Mutating an antibody Fv against a GNAT family N-acetyltransferase

The target is a GNAT family N-acetyltransferase: MAALSFSPLRFSPQEIAEVVDLYTSNPEYCRAAGEYDPEDIRADRVEADLREESGTEGCEVLLARDARRQLVGLLCLLDRHPTDGQPWIGLLMVHGNSHRKGIGRLLANLVEERFRSEGRDGIRLAVLENNPAALAFWSSLGWQEIDRRADRQHGRPCIVMHKQLT

The starting Fv, with VH and VL each numbered sequentially: VH: EVQLVQSGAEVKKPGSSVKVSCKASGGSFSNVEFSWVRQAPGQGLEWMGAIVPDTGVPNYAQKFQGRVTITADESTSTAYMELSSLRSEDTAVYYCARLPVYSNVLEYWGQGTLVTVSS VL: NFMLTQPHSVSESPGKTVTISCTRSSGRIDRNSVQWYQQRPGSAPTTVIYEDNKRPSGVPDRFSGSIDSSSNSASLTISGLKTEDEADYYCQSVLGDSGILIFGGGTKLTVL

This is the structural model for those sequences.
């Protein structure tokens, strides 16, 4: 598998265009999450949301690129969640052209290894109940349901998943 | 059902500290958060920080980082807010409030505790 | 962080309708739920609207909330105004997933 590189989103016009393209290549995710119209992904809204994430203490917004410098993924990572103090994956999105090529598994493993190397004992995320494909994906990677709760933002039913790193 | 009862009013000198308590009764202590909000005389509401008692994890507003400490004691169902290095502009009514962890709604409020900082 | 801007004061006569605005300075108003609190003098705030447009039990249906994505604002509307509605009103939202609560500056409603 080709090596992937991570870099912080710098919000250049080219990077924003690539991220909008990445969102546009994931219409089912956009539909399930409900934050963007999958047929009209607006750059100004995507940029505003990612700037808010990037400006939050302990939060990173990362671009994942393959050896040919193509954008294959977007990640939002939180070092210390305000509820449990654990690291969380806030977003892991794979470009539609890279689906079913093991990129999602590779990205998840790289994030897990990063936090393991930093001495963290666990990592968490939430899956919307209306997204069973995501639940299946994370379950296949050994993540386990530990709680069900409403999404803090809009009250949507979510499944909190955890993976032990030790 | 859920009730939040705060400690009584306090008069403090500049440079000292105050610790306000908030005792909760009724309801479950699972998946709840206690938030602290203050209001200076004639002014608006200002969020200071919060704690999740189940995990002991606090979250602070940037303005109060380094001066505020928020804690909880599950055995007594009591949350605490301590503000150090008091100044006259810290004169305010301090409220505790409770919310479910999954919610941003300050559902239950304490009666408020007046803290007066005067030389 | 963002700011939530409210008018400092509004006034209207009994029986009329008032709308209090809450404009978010940066980022999207519809990113997170918006709450509205009523505070009478000497009292703790109480919730009148939560999750944009929902009313807690006991809050009259003449209180309503709405979101306008195009103006990046939330609104509290009170119809059939009563003198008991005279109070301060605060909107509130959250910064992303951070758990940091943001309040608007507050609006004094006078019922003449």
């Amino acid at each position: 598998m080709a090596a992937l590189s991570f870099s912080p989103l710098r919000f250049s016009p080219q990077e924003i265009a690539e991220v909008v393209d990445l969102y546009t290549s994931n219409p089912e995710y956009c539909r399930a999450a409900g934050e963007y119209d999958p047929e009209d992904i607006r750059a100004d809204r995507v940029e505003a949301d990612l700037r808010e994430e990037s400006g939050t203490e302990g939060c990173e917004v990362l671009l994942a690129r393959d050896a040919r410098r193509q954008l294959v993924g977007l990640l939002c990572l939180l070092d210390r969640h305000p509820t449990d103090g654990q690291p969380w994956i806030g977003l892991l999105m794979v470009h539609g052209n890279s689906h079913r090529k093991g990129i999602g598994r590779l990205l998840a493993n790289l994030v897990e290894e990063r936090f393991r190397s930093e001495g963290r004992d666990g990592i968490r995320l939430a899956v919307l109940e209306n997204n069973p494909a995501a639940l299946a994906f994370w379950s296949s990677l050994g993540w386990q349901e530990i709680d069900r709760r409403a999404d803090r933002q809009h009250g949507r039913p979510c499944i909190v998943m955890h993976k032990q790193l030790t | 059902e859920v009730q939040l009862v705060q400690s009584g009013a306090e008069v403090k000198k500049p440079g000292s500290s105050v610790k306000v308590s908030c005792k909760a009764s009724g309801g479950s202590f699972s998946n709840v958060e206690f938030s602290w909000v203050r209001q200076a005389p004639g002014q608006g509401l200002e969020w200071m920080g919060a704690i999740v008692p189940d995990t002991g994890v606090p979250n602070y507003a940037q303005k109060f980082q380094g001066r505020v400490t928020i804690t909880a004691d599950e055995s007594t169902s009591t949350a605490y807010m301590e503000l150090s290095s008091l100044r006259s502009e810290d004169t305010a009514v301090y409220y505790c409030a409770r919310l479910p962890v999954y919610s941003n709604v300050l559902e239950y409020w304490g009666q408020g505790t007046l803290v007066t900082v005067s030389s | 962080n963002f700011m939530l801007t409210q008018p400092h004061s509004v006034s209207e006569s009994p029986g009329k309708t008032v709308t209090i605005s809450c404009t978010r300075s940066s980022g999207r108003i519809d990113r997170n739920s918006v709450q509205w609190y009523q505070q009478r003098p000497g009292s703790a705030p109480t919730t009148v609207i939560y999750e944009d447009n929902k009313r807690p039990s006991g809050v009259p249906d003449r209180f309503s909330g709405s979101i306008d994505s195009s103006s990046n604002s939330a609104s509290l509307t009170i119809s059939g105004l009563k003198t008991e509605d005279e109070a301060d009103y605060y909107c509130q939202s959250v910064l992303g997933d951070s758990g940091i609560l943001i309040f608007g500056g507050g609006t004094k409603l006078t019922v003449l």

All structures and binding effects here are computed estimates that would need confirming by experiment.

VL R28G/D97G seems, by prediction, to diminish affinity severely. In the starting design, our first template, VL Arg28 forms a salt bridge with target Asp49 and lies against the like-charged Arg45, while VL Asp97 hydrogen-bonds to target Gln153 close to the like-charged Glu53. The variant cannot be placed on the target reliably, so there are no new contacts to read. Glycine removes both side chains and may make CDR-L1 and CDR-L3 more flexible, but we cannot apportion the loss between them.

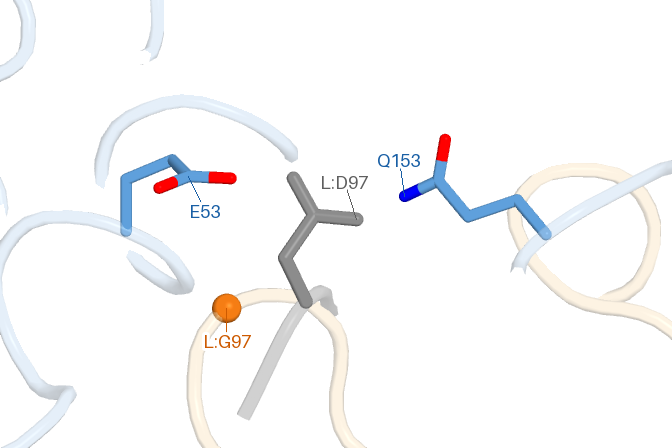
VL D97G near target Glu53 and Gln153, with the variant laid onto the template's pose, the old side chain gray, the new residue orange and the target blue. Only one of the repeated predictions is pictured each time, with dashes for its possible hydrogen bonds; the discussion ignores those that don't recur across predictions.

VH V52S is predicted to be a large regression from the template. The valine, in CDR-H2, rests against target Thr83, and with serine there the complex has no dependable binding geometry. Since this is a lone mutation, the loss belongs to this position. My inference is that the methyl group of Thr83 needs a nonpolar partner, which a small, polar serine cannot supply.

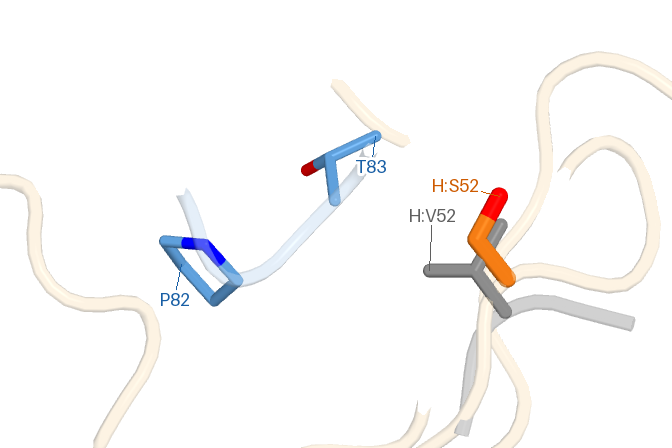
VH V52S beside target Pro82 and Thr83.

With VL G27K/D97G, modelled affinity for the target drops steeply. In the template VL Gly27 only grazes target Glu52, and VL Asp97 makes its hydrogen bond to Gln153. A lysine might in principle pair with that glutamate, but again no trustworthy pose emerges. D97G is common to this variant and the first, which makes it the natural suspect, although neither isolates it.

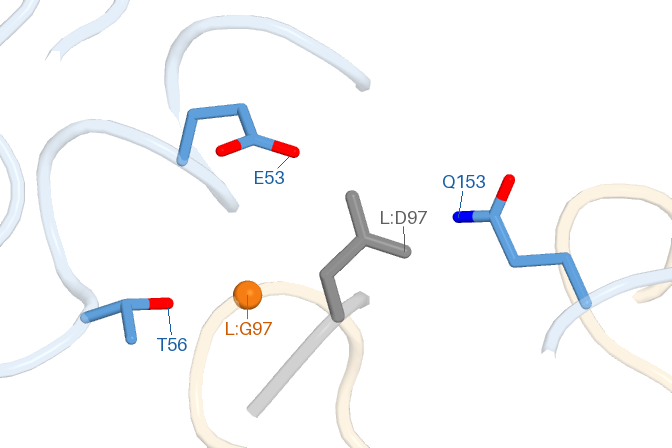
VL D97G near target Glu53, Thr56 and Gln153, with the variant superposed on the template's pose.

Provided VL D97R is present, the binder's hold on the target is expected to tighten. The aspartate put a negative charge next to target Glu53. Arginine gives up the Gln153 hydrogen bond but forms a salt bridge with Glu53, lies along that residue and target Gly90, and hydrogen-bonds to the Gly90 backbone. Elsewhere, VL Arg31 gains a salt bridge to target Glu35, and VH Val101 loses a backbone hydrogen bond to target Arg152. Turning repulsion into attraction is the likeliest explanation, and this variant becomes the template.

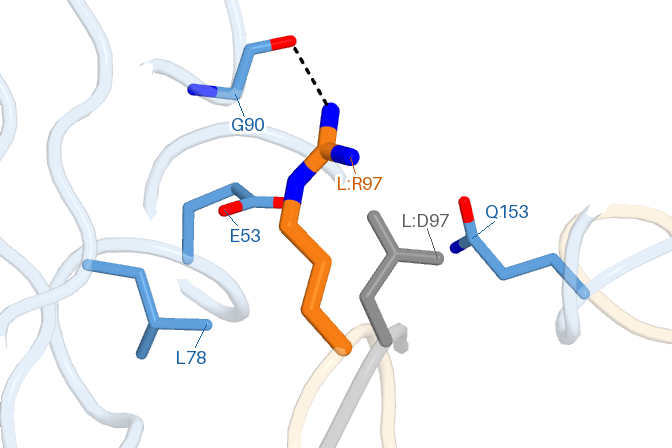
VL D97R among target Glu53, Leu78, Gly90 and Gln153.

The computed outcome of VH T55L/Y102S for engagement of the target is a heavy loss. VH Leu55 still touches target Asp84 but has no hydroxyl to bond to the Thr83 backbone. VH Val57 also comes away from Thr83 and Asp84, and VH Asn59 from Pro82, although VH Val101 regains contacts. VH Ser102 stays against target Arg149, as the tyrosine did. I suspect a weakened CDR-H2 grip on that target loop, though removing the aromatic ring may contribute.

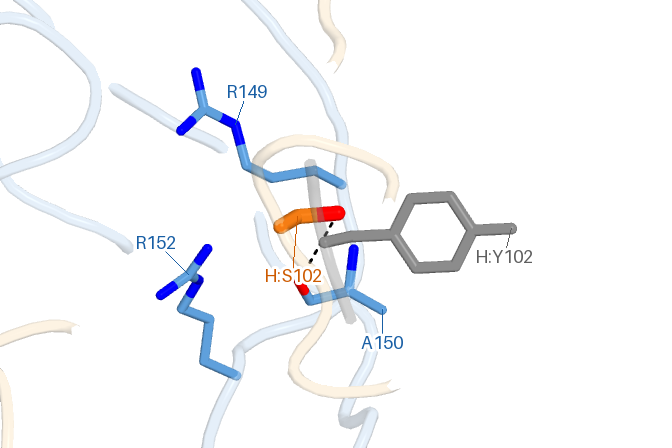
VH Y102S beside target Arg149, Ala150 and Arg152.

For VL S33N/V94A, the predicted verdict is beneficial. VL Asn33 keeps the serine's backbone-to-backbone hydrogen bond with target Gln153 and adds packing against His154. VL Arg31 gains a backbone hydrogen bond to Gln153, while VL Arg97 loses its bond to Gly90. VL position 94 makes no consistent target contact as either valine or alanine. The asparagine thus offers the more visible explanation, but the alanine could be acting through the shape of CDR-L3. Both mutations enter the template.

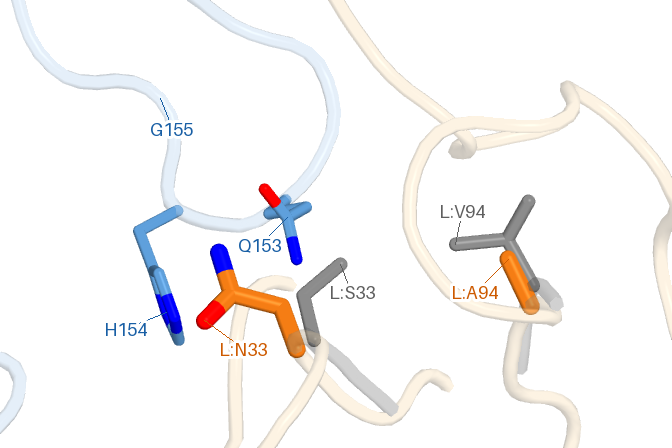
VL S33N/V94A with target Gln153, His154 and Gly155.

VH N31G with VL G99D appears to lower predicted affinity. VH position 31 has no lasting contact with the target before or after. VL Gly99 only brushed target Pro82 and Arg152, and the aspartate settles against Pro82 without forming a salt bridge to the arginine. An unpaired carboxylate on a nonpolar ring is plausibly costly, and VH Val57 also slips off target Thr83 and Asp84. The template stays as it is.

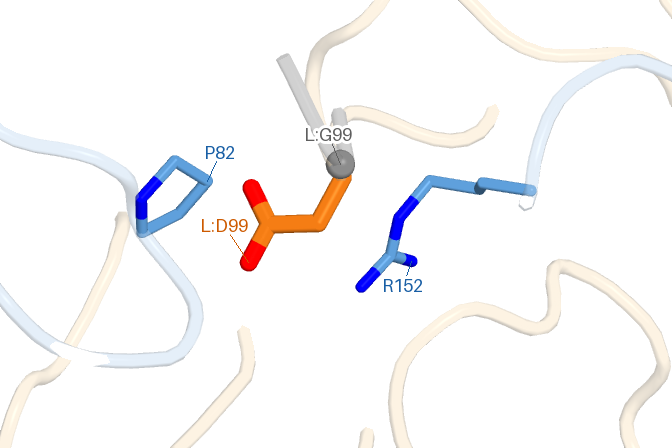
VL G99D near target Pro82 and Arg152.

VL R28P/G99S is modelled as a large step back from the template. VL Pro28 still touches target Arg45 but gives up the salt bridge to Asp49, while VL Ser99 remains as marginal as the glycine. Across the interface, VH Thr55 loses its hydrogen bond to target Thr83, and VH Val57 its packing on Thr83 and Asp84. Proline restricts the backbone, so a distorted CDR-L1 may be shifting how the whole Fv sits.

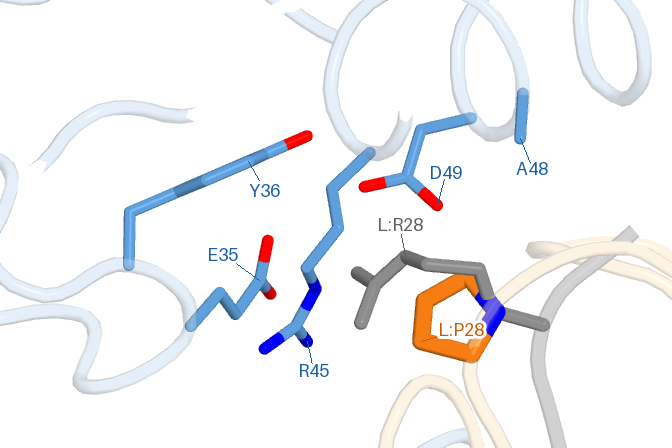
VL R28P with target Arg45, Ala48 and Asp49.

Given VH E33A and VL S98Y, computed affinity stays about where it is. The alanine forfeits the salt bridge from VH Glu33 to target Arg152. Meanwhile VL Tyr98, replacing a serine that hardly reached the target, hydrogen-bonds to Glu53 and fits against Thr56, Leu78, His81 and Pro82. A loss and a gain may be cancelling, though neither mutation is seen alone. Neither is carried forward.

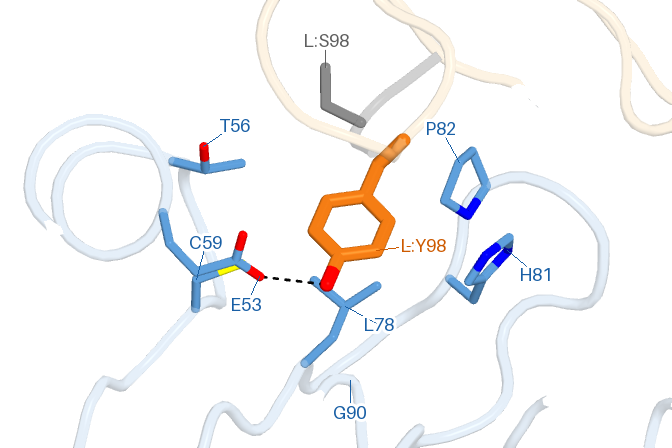
VL S98Y among target Glu53, Thr56, Leu78, His81 and Pro82.

With VH S103Y in place, the binder's grip is expected to hold roughly steady. The serine only skims target Arg152, whereas the tyrosine lies against Ala150 and Gly155, and VL Arg97 picks up packing on target Glu53 and Leu78. The contacts do not explain why this extra surface brings no clear benefit. The template keeps its serine.

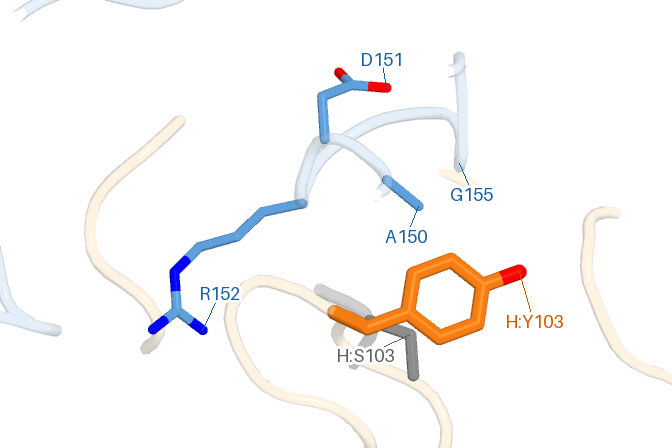
VH S103Y near target Ala150, Asp151, Arg152 and Gly155.

The predicted outcome of VH N104Y for target engagement is essentially no change. VH Asn104 hydrogen-bonds to both the backbone and the side chain of target Arg152 and packs against it. Tyrosine retains only the packing, but the backbones of VH Pro100 and Val101 now bond to Arg152. CDR-H3 seems to have another way of satisfying this arginine, and the asparagine stays.

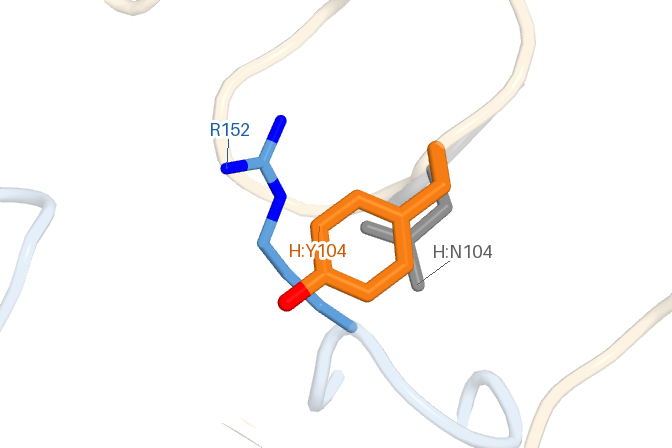
VH N104Y beside target Arg152.

On VH D54K with VL L95K, the modelled verdict is inconsequential. VH position 54 makes no steady contact with either charge. VL Lys95 lies against target Glu52 as the leucine did and adds a hydrogen bond to the Gly55 backbone, but no salt bridge. Its aliphatic stem probably stands in for leucine, and the new bond may do little more than replace one to water. The template is unchanged.

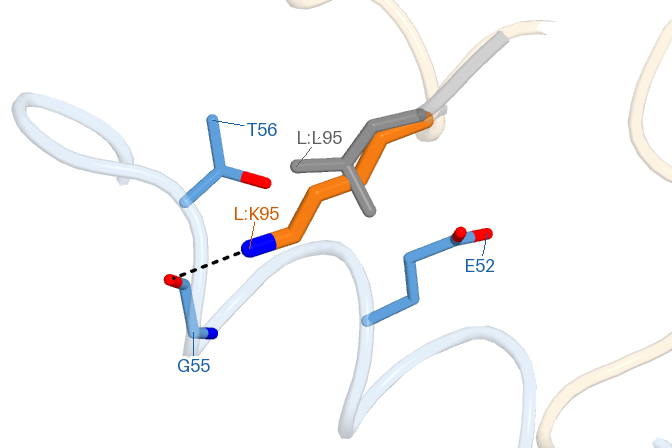
VL L95K with target Glu52, Gly55 and Thr56.

VH S103R with VL R28I seems to weaken binding in the prediction. VH Arg103 reaches target Ala150, where the serine had only a glancing contact with Arg152. VL Ile28 packs against target Arg45 and Ala48 but cannot pair with Asp49, and VL Arg31 loses its own salt bridges to Glu35 and Asp49. Leaving Asp49 without either arginine partner is a plausible cause, although the VH mutation may share the blame. Both are dropped.

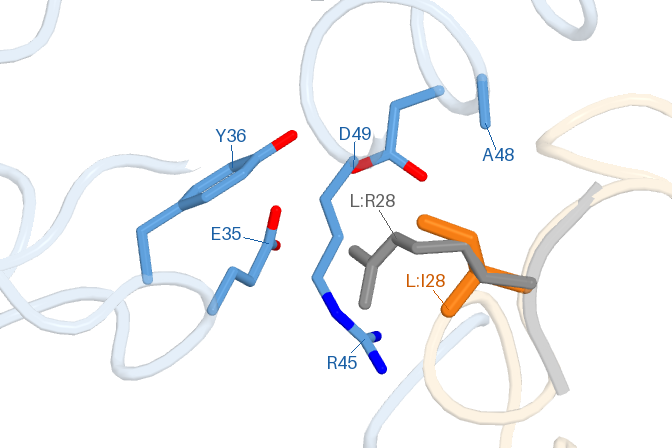
VL R28I near target Glu35, Arg45, Ala48 and Asp49.

VL R28F/R97I is computed to be about level with the template. VL Phe28 trades the Asp49 salt bridge for packing on target Asp44, Arg45 and Ala48, and removes a positive charge from beside Arg45. VL Ile97 touches target Glu53 without pairing with it. VL Arg31 loses Glu35 but this time keeps Asp49. Neither replaced arginine is indispensable, then, perhaps because bulky neutral side chains cover the surface without repelling it. The template retains both arginines.

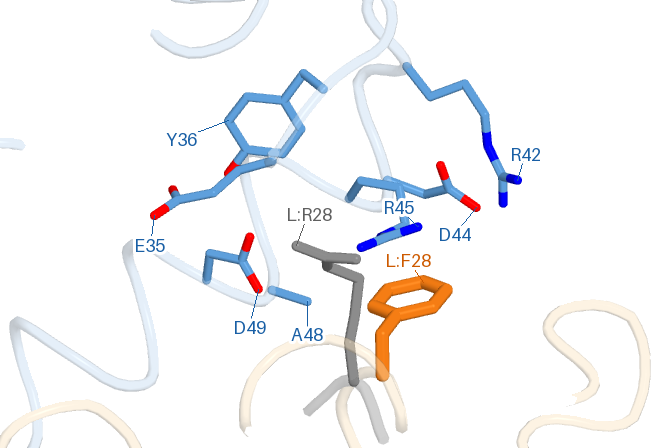
VL R28F with target Asp44, Arg45, Ala48 and Asp49.

With VH Y102D and VL D30G, affinity for the target is predicted to increase. VH Asp102 preserves the tyrosine's contacts with target Arg149 and Ala150 and adds a hydrogen bond to the Ala150 backbone. Its charge may also suit this arginine-bearing stretch, though no salt bridge appears. VL Asp30, which paired with target Arg45 at the start, only grazes Arg45 and His154 in the template, so glycine probably sacrifices little. VH Val101 returns to target Thr83, and VL Arg97 gains packing on Leu78 and recovers its Gly90 bond. The credit cannot be divided, and both mutations join the template.

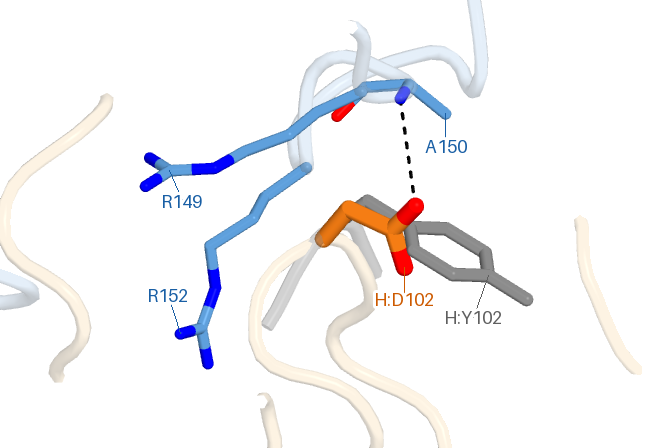
VH Y102D beside target Arg149, Ala150 and Arg152.

Once VH E33R and VL G96D are present, the modelled hold on the target loosens sharply. VH Arg33 puts a positive charge by target Arg152, where glutamate made a salt bridge. VL Asp96 does pair with Arg152, but the glycine's backbone hydrogen bonds to target Glu52 and Gln153 disappear. VH Ser103 and Asn104 also lose hydrogen bonds to Arg152. Moving the acidic partner from VH to VL apparently disrupts the network around this arginine, and the variant is set aside.

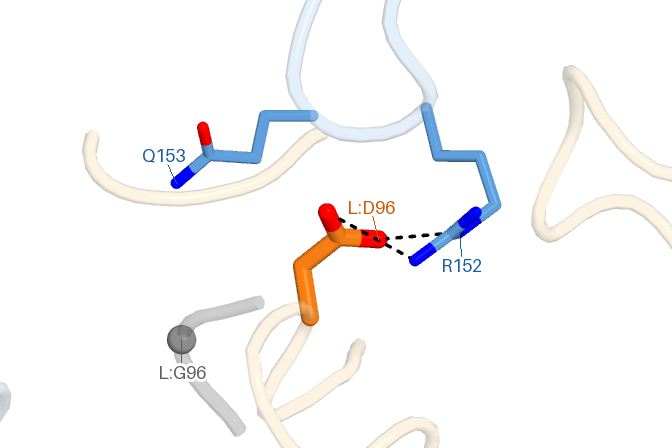
VL G96D near target Arg152 and Gln153, with the template laid onto the variant's pose.

The best design overall carries VH Y102D and VL D30G/S33N/V94A/D97R. It is predicted to be far better than the start, with a confidently modelled interface.

Its sequence is: VH: EVQLVQSGAEVKKPGSSVKVSCKASGGSFSNVEFSWVRQAPGQGLEWMGAIVPDTGVPNYAQKFQGRVTITADESTSTAYMELSSLRSEDTAVYYCARLPVDSNVLEYWGQGTLVTVSS VL: NFMLTQPHSVSESPGKTVTISCTRSSGRIGRNNVQWYQQRPGSAPTTVIYEDNKRPSGVPDRFSGSIDSSSNSASLTISGLKTEDEADYYCQSALGRSGILIFGGGTKLTVL

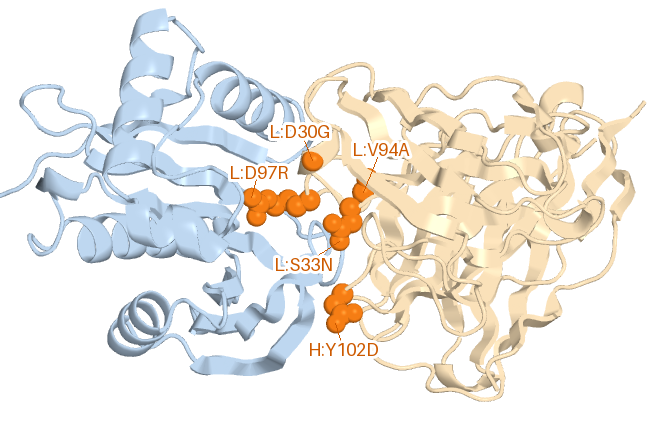
The whole final complex, with the target pale blue, the binder pale orange and the side chains that differ from the start as orange spheres.

Taken together, the predictions favor positive charge facing the target's acidic helix at Asp49, Glu52 and Glu53. VL Arg31 is central there, supported by VL Arg24, Arg28 and Arg97. Replacing the aspartate at VL 97 with arginine is the one gain traceable to a single mutation. Phenylalanine at VL 28 and isoleucine at VL 97 are tolerated together, whereas the combinations containing glycine at either position, or proline at VL 28, fare very badly.

Along target Arg149 to His154, they favor acidic and hydrogen-bonding partners: VH Glu33 and Asn104 at Arg152, VH Asp102 at Arg149 and Ala150, and VL Asn33 and Gly96 at Gln153, with VL Asn33 also covering His154. Most of that evidence comes from paired mutations. Tyrosine at VH 103 or 104 adds nothing evident, and arginine at VH 33 combined with aspartate at VL 96 is best avoided.

At the target loop from Pro82 to Gly85, the predictions favor leaving the CDR-H2 contacts intact, with nonpolar valines at VH 52 and 57 and the threonine hydroxyl at VH 55. They argue strongly against serine at VH 52 and, more tentatively, against an acid at VL 99 beside target Pro82.